# Substitutions in a minibinder against a DNA-damage-inducible protein D family protein

The target is a DNA-damage-inducible protein D family protein from Bacteroidota, possibly a single domain of it.

Target sequence: MKAEEIKALFKKFEKAAQEVEGIECWSARELQTLLGYSQWRNFELIIQKAKVSCSSVGENIAYHFADVSKMVSIGSGAEKQIDDLLLTR

The site is mostly helical, with hydrophobic surfaces bordered by charged side chains and loops. The binder is an 83-residue minibinder.

Starting binder: SRLKAAIAVGQDFFEGAAKNAKENGEDEDEAQKIAMTFALWLAAANKKVEKEVDEALEELASGKEKDISKLFKRYVKKLEKKQ

Backbone model:
Amino acid sequence: MKAEEIKALFKKFEKAAQEVEGIECWSARELQTLLGYSQWRNFELIIQKAKVSCSSVGENIAYHFADVSKMVSIGSGAEKQIDDLLLTR
Amino acid sequence: SRLKAAIAVGQDFFEGAAKNAKENGEDEDEAQKIAMTFALWLAAANKKVEKEVDEALEELASGKEKDISKLFKRYVKKLEKKQ
């Protein structure tokens, strides 16, 4: 990566923010893409390690990690439920 | 503290990125640069270390240090001294 790409990536993390009930948060599915993980299960393993680390230093994981489900279209008007997480800093 | 959490989570992502890239035959250095950028972004929420984050981002972007793991370890040590 070139210098411009590293600084642009830093800004992409900032721009991925969304707001839920006045709280700035990030979708784990979107972070997965930004971080270059092709398989959700491999990214999910890192998230589980992060939860343990967060708890180990005295932070409440319920404040920083929220499980969510969302519906996505799979064609012909059909929908599928997928798992995601909302994370805060 | 939130800073301690940001440091620890950043380390988890950095280690995980290197391992994931290695297992998939991908560029480990690229994965480490991406993961370090994320770790810097996590810590940036803490104004106490804003200068350290900015300096580390510039050093990472400069490409002067080719060993990204060494660069990240130095950065973590600097942040730990600020606690």
């Amino acid at each position: 990566m070139k210098a411009e790409e590293i600084k642009a990536l830093f800004k992409k993390f900032e721009k991925a923010a969304q707001e839920v009930e006045g709280i700035e948060c990030w979708s784990a599915r979107e972070l997965q893409t930004l971080l270059g993980y092709s398989q959700w299960r491999n990214f999910e393993l890192i998230i589980q390690k992060a939860k343990v680390s967060c708890s180990s230093v005295g932070e409440n994981i319920a404040y920083h990690f929220a499980d969510v489900s969302k519906m996505v279209s799979i064609g012909s008007g059909a929908e599928k439920q997928i798992d995601d997480l909302l994370l805060t800093r | 503290s939130r800073l301690k959490a940001a440091i620890a989570v950043g380390q988890d992502f950095f280690e995980g990125a290197a391992k994931n890239a290695k297992e998939n035959g991908e560029d480990e250095d690229e994965a480490q640069k991406i993961a370090m950028t994320f770790a810097l972004w996590l810590a940036a929420a803490n104004k106490k270390v804003e200068k350290e984050v900015d300096e580390a981002l510039e050093e990472l972007a400069s490409g002067k240090e080719k060993d990204i793991s060494k660069l990240f370890k130095r950065y973590v040590k600097k942040l730990e001294k600020k606690q």

All structures and binding outcomes here are computed, not measured. Each round makes substitutions in the incumbent, the best binder so far, and they carry forward only if the variant replaces it.

## Round 1: K4→W/T37→W

Binder K4, in helix 1, rests on target V57, and binder T37, in helix 2, lies against target L9, F10 and F13. The predicted affinity conferred by K4→W/T37→W trails that of the incumbent.

W4 keeps its contact and W37 adds target I6, but binder E30 loses target M1 and binder I34 loses target L9. The bulk at position 37 may push its neighbours away, though neither substitution is tested alone.

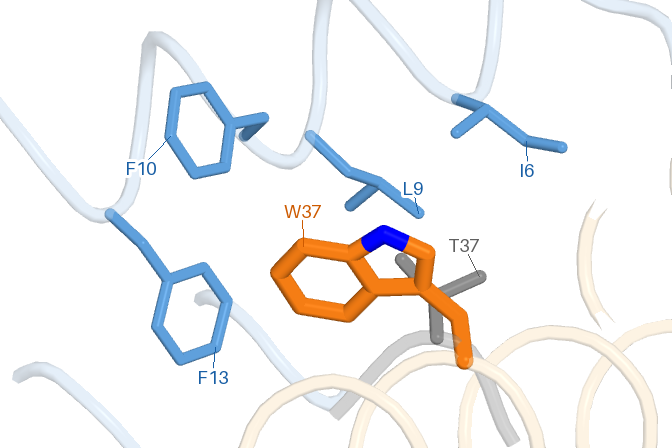
T37→W beside target I6, L9, F10 and F13, with the old side chain gray, the new one orange and target residues blue. Only one of the repeated predictions is pictured each time, with dashes for its possible hydrogen bonds; the discussion ignores those that don't recur across predictions.

## Round 2: I34→G

Binder I34, in helix 2, touches target M1, L9 and L35. The I34→G variant is predicted to bind about on par with the incumbent.

Glycine only grazes those residues, suggesting that the isoleucine's packing contributes little. I34 stays.

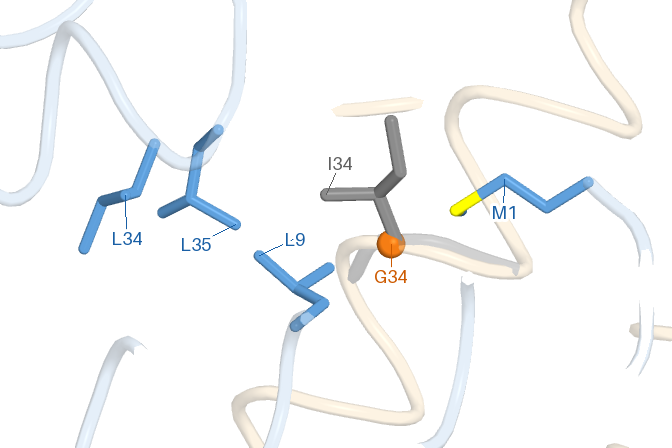
I34→G beside target M1, L9, L34 and L35.

## Round 3: D12→A/W41→P

Binder D12, in helix 1, touches target K49 and hydrogen-bonds to S53. Binder W41, in helix 2, covers target F10, F13, W26 and R89 and hydrogen-bonds to E14. Introduced into the incumbent, the pair produces a loss in predicted binding.

A12 touches only target A50. P41 keeps target F10, F13 and a backbone hydrogen bond to R89, but loses W26 and E14. Lost polar contacts may contribute, as may proline's tendency to disrupt helices.

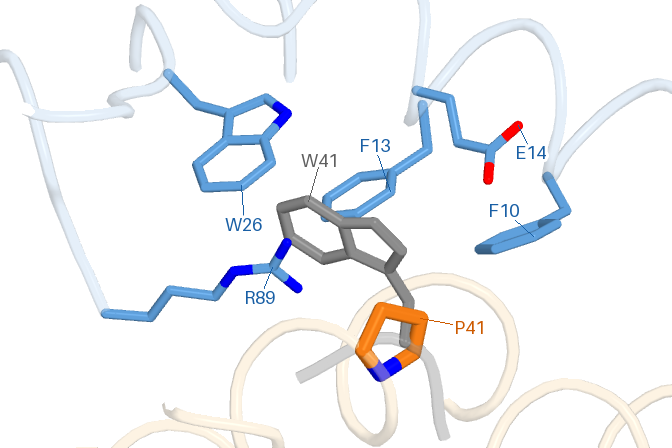
W41→P with target F10, F13, E14, W26 and R89.

## Round 4: F38→I/W41→R

In helix 2, binder F38 sits against target F13, L31 and L35, one turn from binder W41 on the aromatic patch. In the presence of F38→I/W41→R, modelled binding appears diminished.

I38 no longer reaches target L31. R41 keeps the aromatic contacts and forms a salt bridge with target E24, but loses R89. Isoleucine may fill the hydrophobic surface less well than phenylalanine, though the two effects cannot be separated.

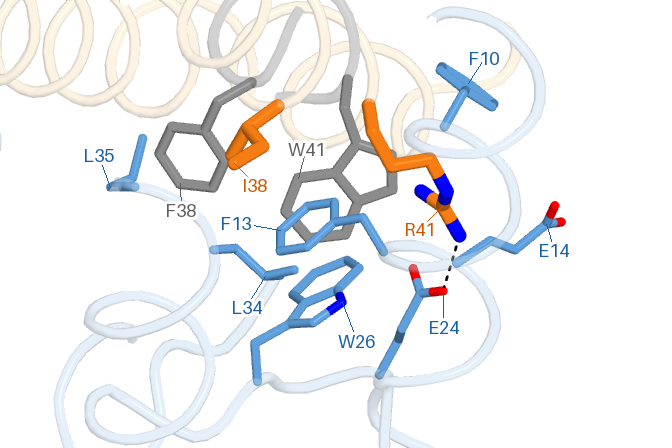
W41→R and F38→I among target F10, F13, E14, E24, W26, L34 and L35.

## Round 5: V9→S/W41→K

Binder V9, in helix 1, meets target A50, while binder W41 spans the aromatic patch. In the V9→S/W41→K variant, the binder's predicted hold on the target is essentially unchanged.

S9 scarcely reaches target A50. K41 lies along the aromatic rings and forms a salt bridge with target E14, perhaps offsetting helix 2's lost contacts with target R89.

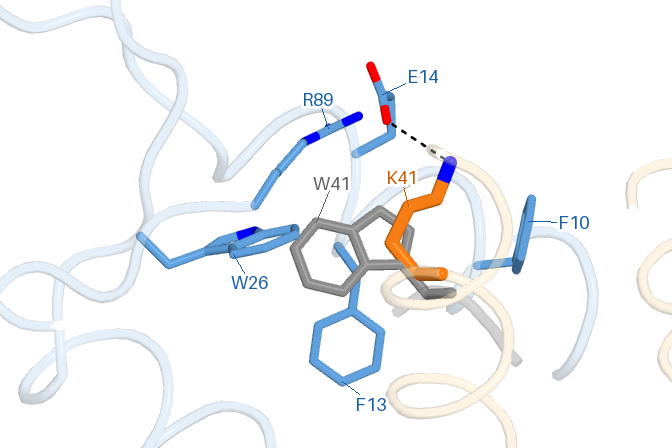
W41→K with target F10, F13, E14, W26 and R89.

## Round 6: D12→K/E30→Y

Binder D12 hydrogen-bonds to target S53, and binder E30, in helix 2, to the backbone of target M1. The computed affinity conferred by D12→K/E30→Y roughly equals that of the incumbent.

Both bonds go, but K12 lies across target K49, A50 and S53, and Y30 still touches M1. The backbone of binder A8 now bonds to target S53, which may compensate.

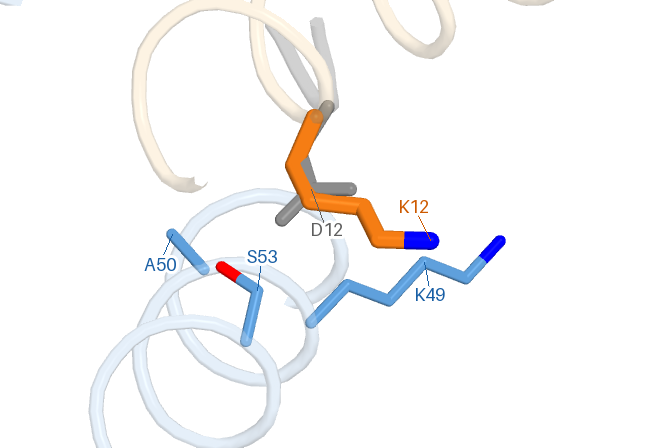
D12→K beside target K49, A50 and S53.

## Round 7: W41→Y/E58→W

Binder W41 occupies the aromatic patch, and binder E58, in helix 3, forms a salt bridge with target K7. The prediction puts W41→Y/E58→W about level with the incumbent.

Y41 preserves the aromatic packing, as expected of another ring, without the hydrogen bond to target E14. W58 simply leans on target K7. Neither polar link seems essential.

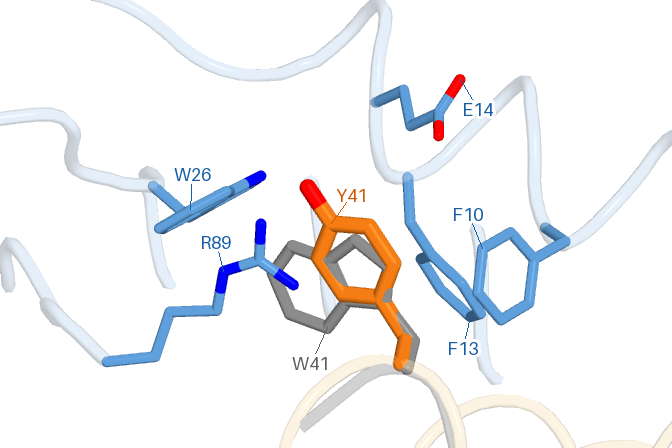
W41→Y with target F10, F13, E14, W26 and R89.

## Round 8: L40→F/E58→A

Binder L40, in helix 2, brushes target F10, and binder E58 pairs with target K7. Introduced into the incumbent, L40→F/E58→A produces no clear change in predicted binding.

Neither new residue makes a lasting contact with the target, again suggesting that this salt bridge is dispensable.

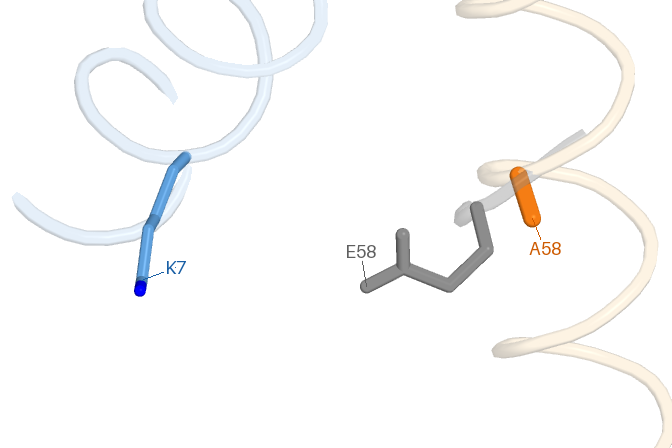
E58→A near target K7.

## Round 9: R2→Q/A44→E

Binder R2, in the opening loop, hydrogen-bonds through its backbone to target E59. Binder A44, in helix 2, skims target F10 and R89. With R2→Q/A44→E present, modelled binding appears unaffected.

Q2 keeps the backbone bond. E44 touches target F10 and forms a salt bridge with R89, but also approaches target E14, so attraction and repulsion may cancel.

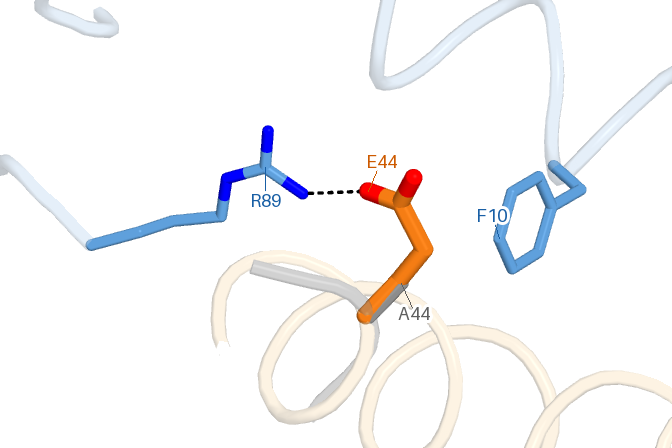
A44→E beside target F10 and R89.

## Round 10: R2→E/I34→R

Binder R2 has its backbone bond to target E59, and binder I34 rests on target M1, L9 and L35. In the R2→E/I34→R variant, the predicted hold on the target is stronger, and it becomes the incumbent.

R34 retains that packing and adds a hydrogen bond to the backbone of target L35. E2 keeps its bond but brings a like charge near target E59. Arginine, with its long stem and polar tip, is the more plausible contributor, but is not tested alone.

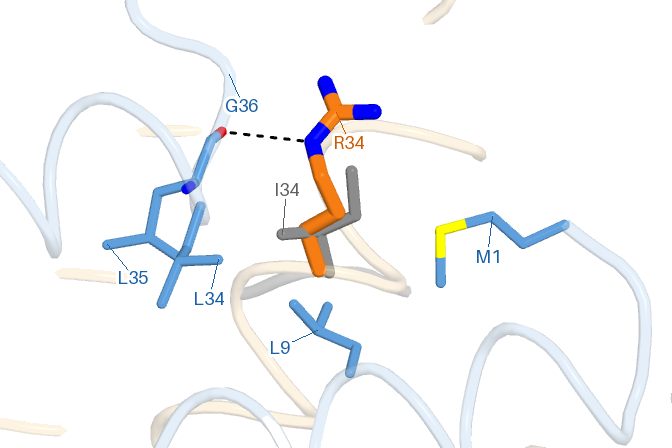
I34→R among target M1, L9, L34, L35 and G36.

## Round 11: A45→W

Binder A45, in helix 2, touches target R89. The expected affinity conferred by A45→W trails that of the incumbent.

W45 touches the same residue, so the contacts do not explain the loss.

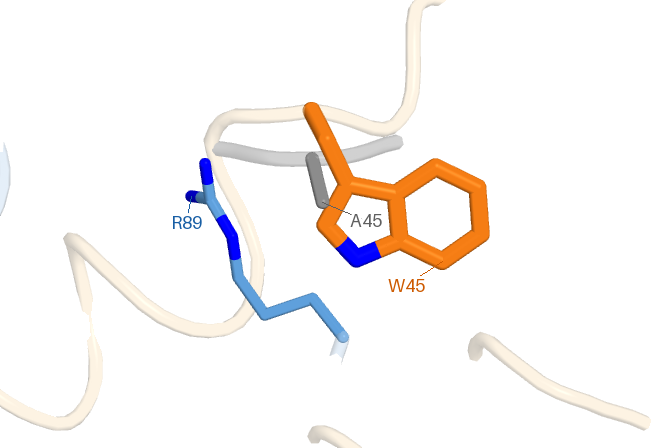
A45→W beside target R89.

## Round 12: E30→I

Binder E30 lies against target M1 and bonds to its backbone. The E30→I variant is computed to be roughly on par with the incumbent.

I30 keeps only the packing, and binder R34 loses its hydrogen bond to target L35. That bond alone is therefore unlikely to explain round 10.

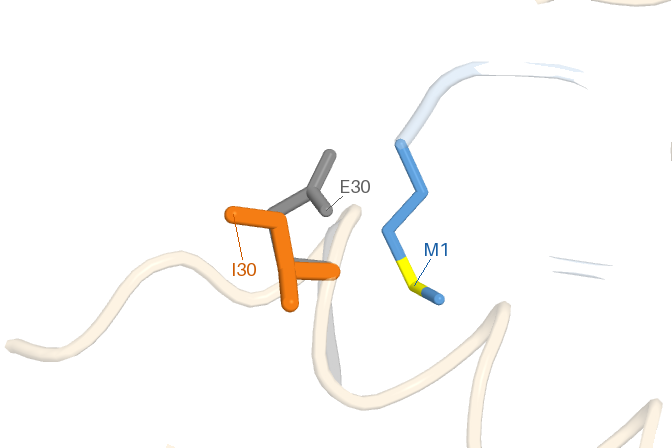
E30→I beside target M1.

## Round 13: A61→M

Binder A61, in helix 3, meets target A3. Introduced into the incumbent, A61→M produces no net change in predicted binding.

Methionine extends to target I6 and K7, while binder E58 loses its salt bridge. The added packing may merely replace that interaction.

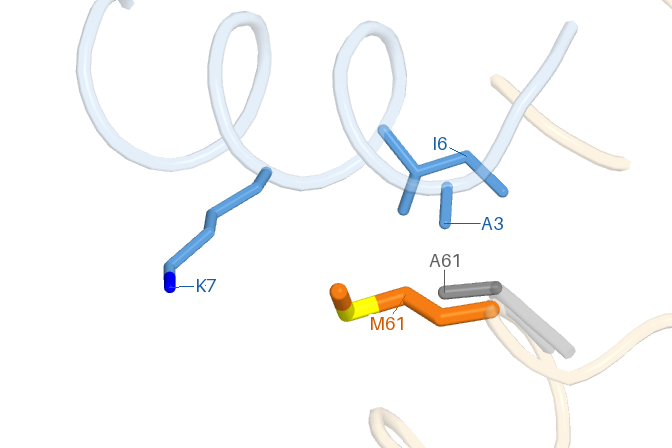
A61→M with target A3, I6 and K7.

## Round 14: A17→W/N20→R

In helix 1, binder A17 bonds through its backbone to target Y37, while binder N20 touches Y37 and hydrogen-bonds to target N42. In the presence of A17→W/N20→R, computed binding appears diminished.

Both bonds disappear. R20 still touches target Y37, W17 hardly does, and binder R34 shifts from target L35 to L34. The larger side chains may fit poorly against this target loop.

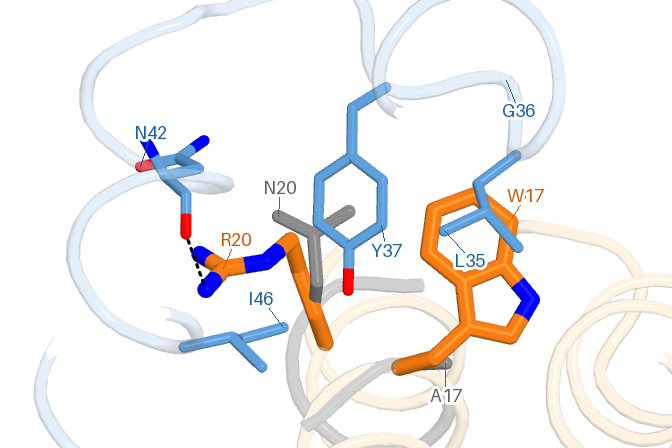
N20→R and A17→W near target L35, G36, Y37, N42 and I46.

## Round 15: A8→G/R34→V

Binder A8, in helix 1, grazes target S53, and binder R34 contacts target M1, L9 and L35. In the A8→G/R34→V variant, the modelled hold on the target is weaker.

G8 remains marginal, V34 packs without the hydrogen bond, and binder N20 loses its bond to target N42. Removing arginine may matter, or glycine may destabilize helix 1.

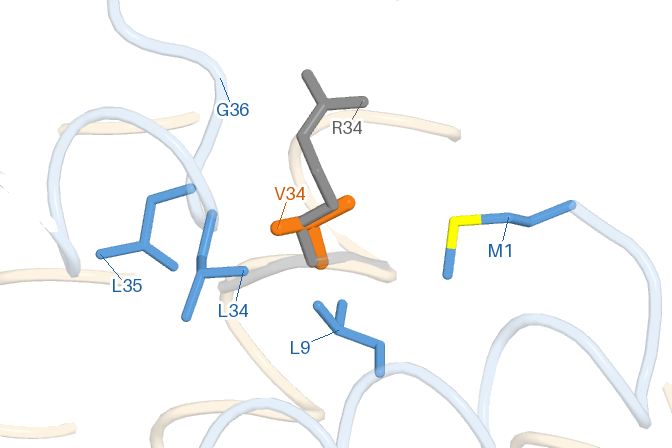
R34→V among target M1, L9, L34, L35 and G36.

## Round 16: A5→Y

Binder A5, in helix 1, touches only target E59. The predicted affinity conferred by A5→Y exceeds that of the incumbent, and the substitution carries forward.

Y5 reaches target C54, E59, H64 and R89 and hydrogen-bonds to the backbone of T88. Nearby, binder S1 and K4 gain bonds to the target backbone. The ring probably fills space that alanine leaves empty, with its hydroxyl as an anchor.

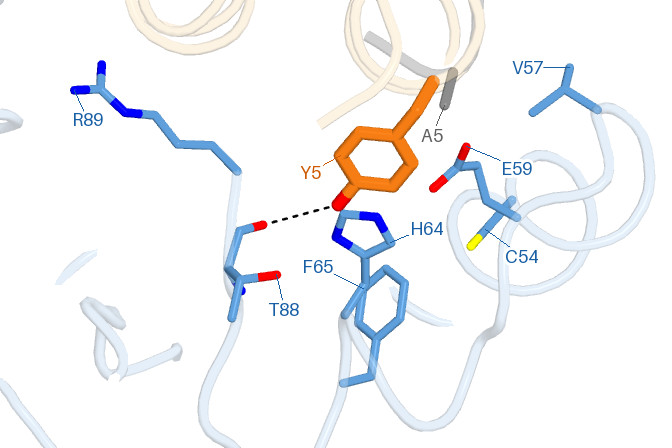
A5→Y among target C54, V57, E59, H64, F65, T88 and R89.

## Round 17: E2→K/W41→S

Binder E2 sits against the like-charged target E59, and binder W41 covers target F10, F13, E14, W26 and R89. The E2→K/W41→S variant is predicted to bind more tightly than the incumbent and replaces it.

K2 touches target E59 without the repulsion, and binder K4 gains a salt bridge there. S41 still meets the aromatic patch and hydrogen-bonds to target E14. Better charge matching and a compact polar residue could each contribute.

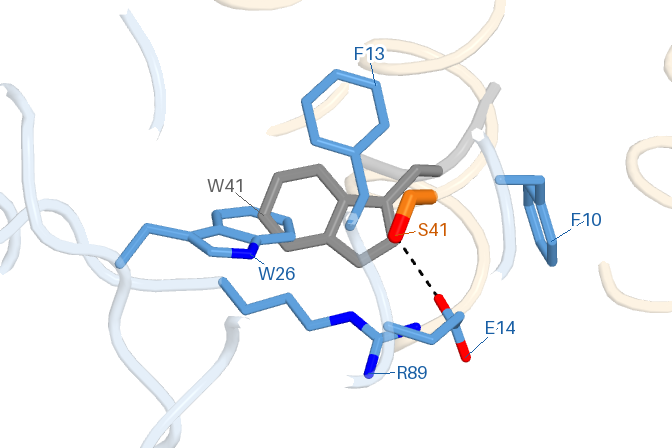
W41→S with target F10, F13, E14, W26 and R89.

## The final design and what the target wants

The round 17 variant is the best overall. It carries R2→K/A5→Y/I34→R/W41→S, ranks far above the start in predicted binding and has a confidently modelled interface.

Final binder: SKLKYAIAVGQDFFEGAAKNAKENGEDEDEAQKRAMTFALSLAAANKKVEKEVDEALEELASGKEKDISKLFKRYVKKLEKKQ

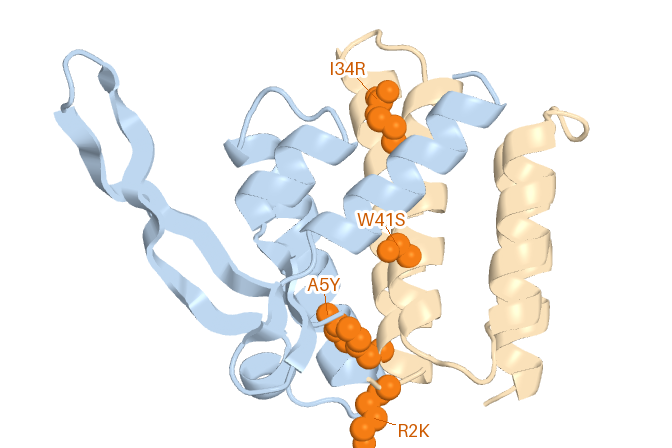
The whole final complex, with the target pale blue, the binder pale orange and side chains that differ from the start as orange spheres.

The predictions favor tyrosine at binder position 5, the only substitution shown to help on its own. From paired changes, they also favor arginine at 34 beside target L35, lysine at 2 near target E59, and serine at 41, where a large ring appears unnecessary.

Binder F13, T37 and F38 supply much of the packing on the target's hydrophobic surface, although binder F13 is never varied. Binder positions 30, 58 and 61 tolerate the changes tried. The predictions disfavor tryptophan at binder position 45 and, less certainly because the changes come in pairs, added bulk at 4, 17, 20 and 37, isoleucine at 38, proline at 41 and glycine at 8.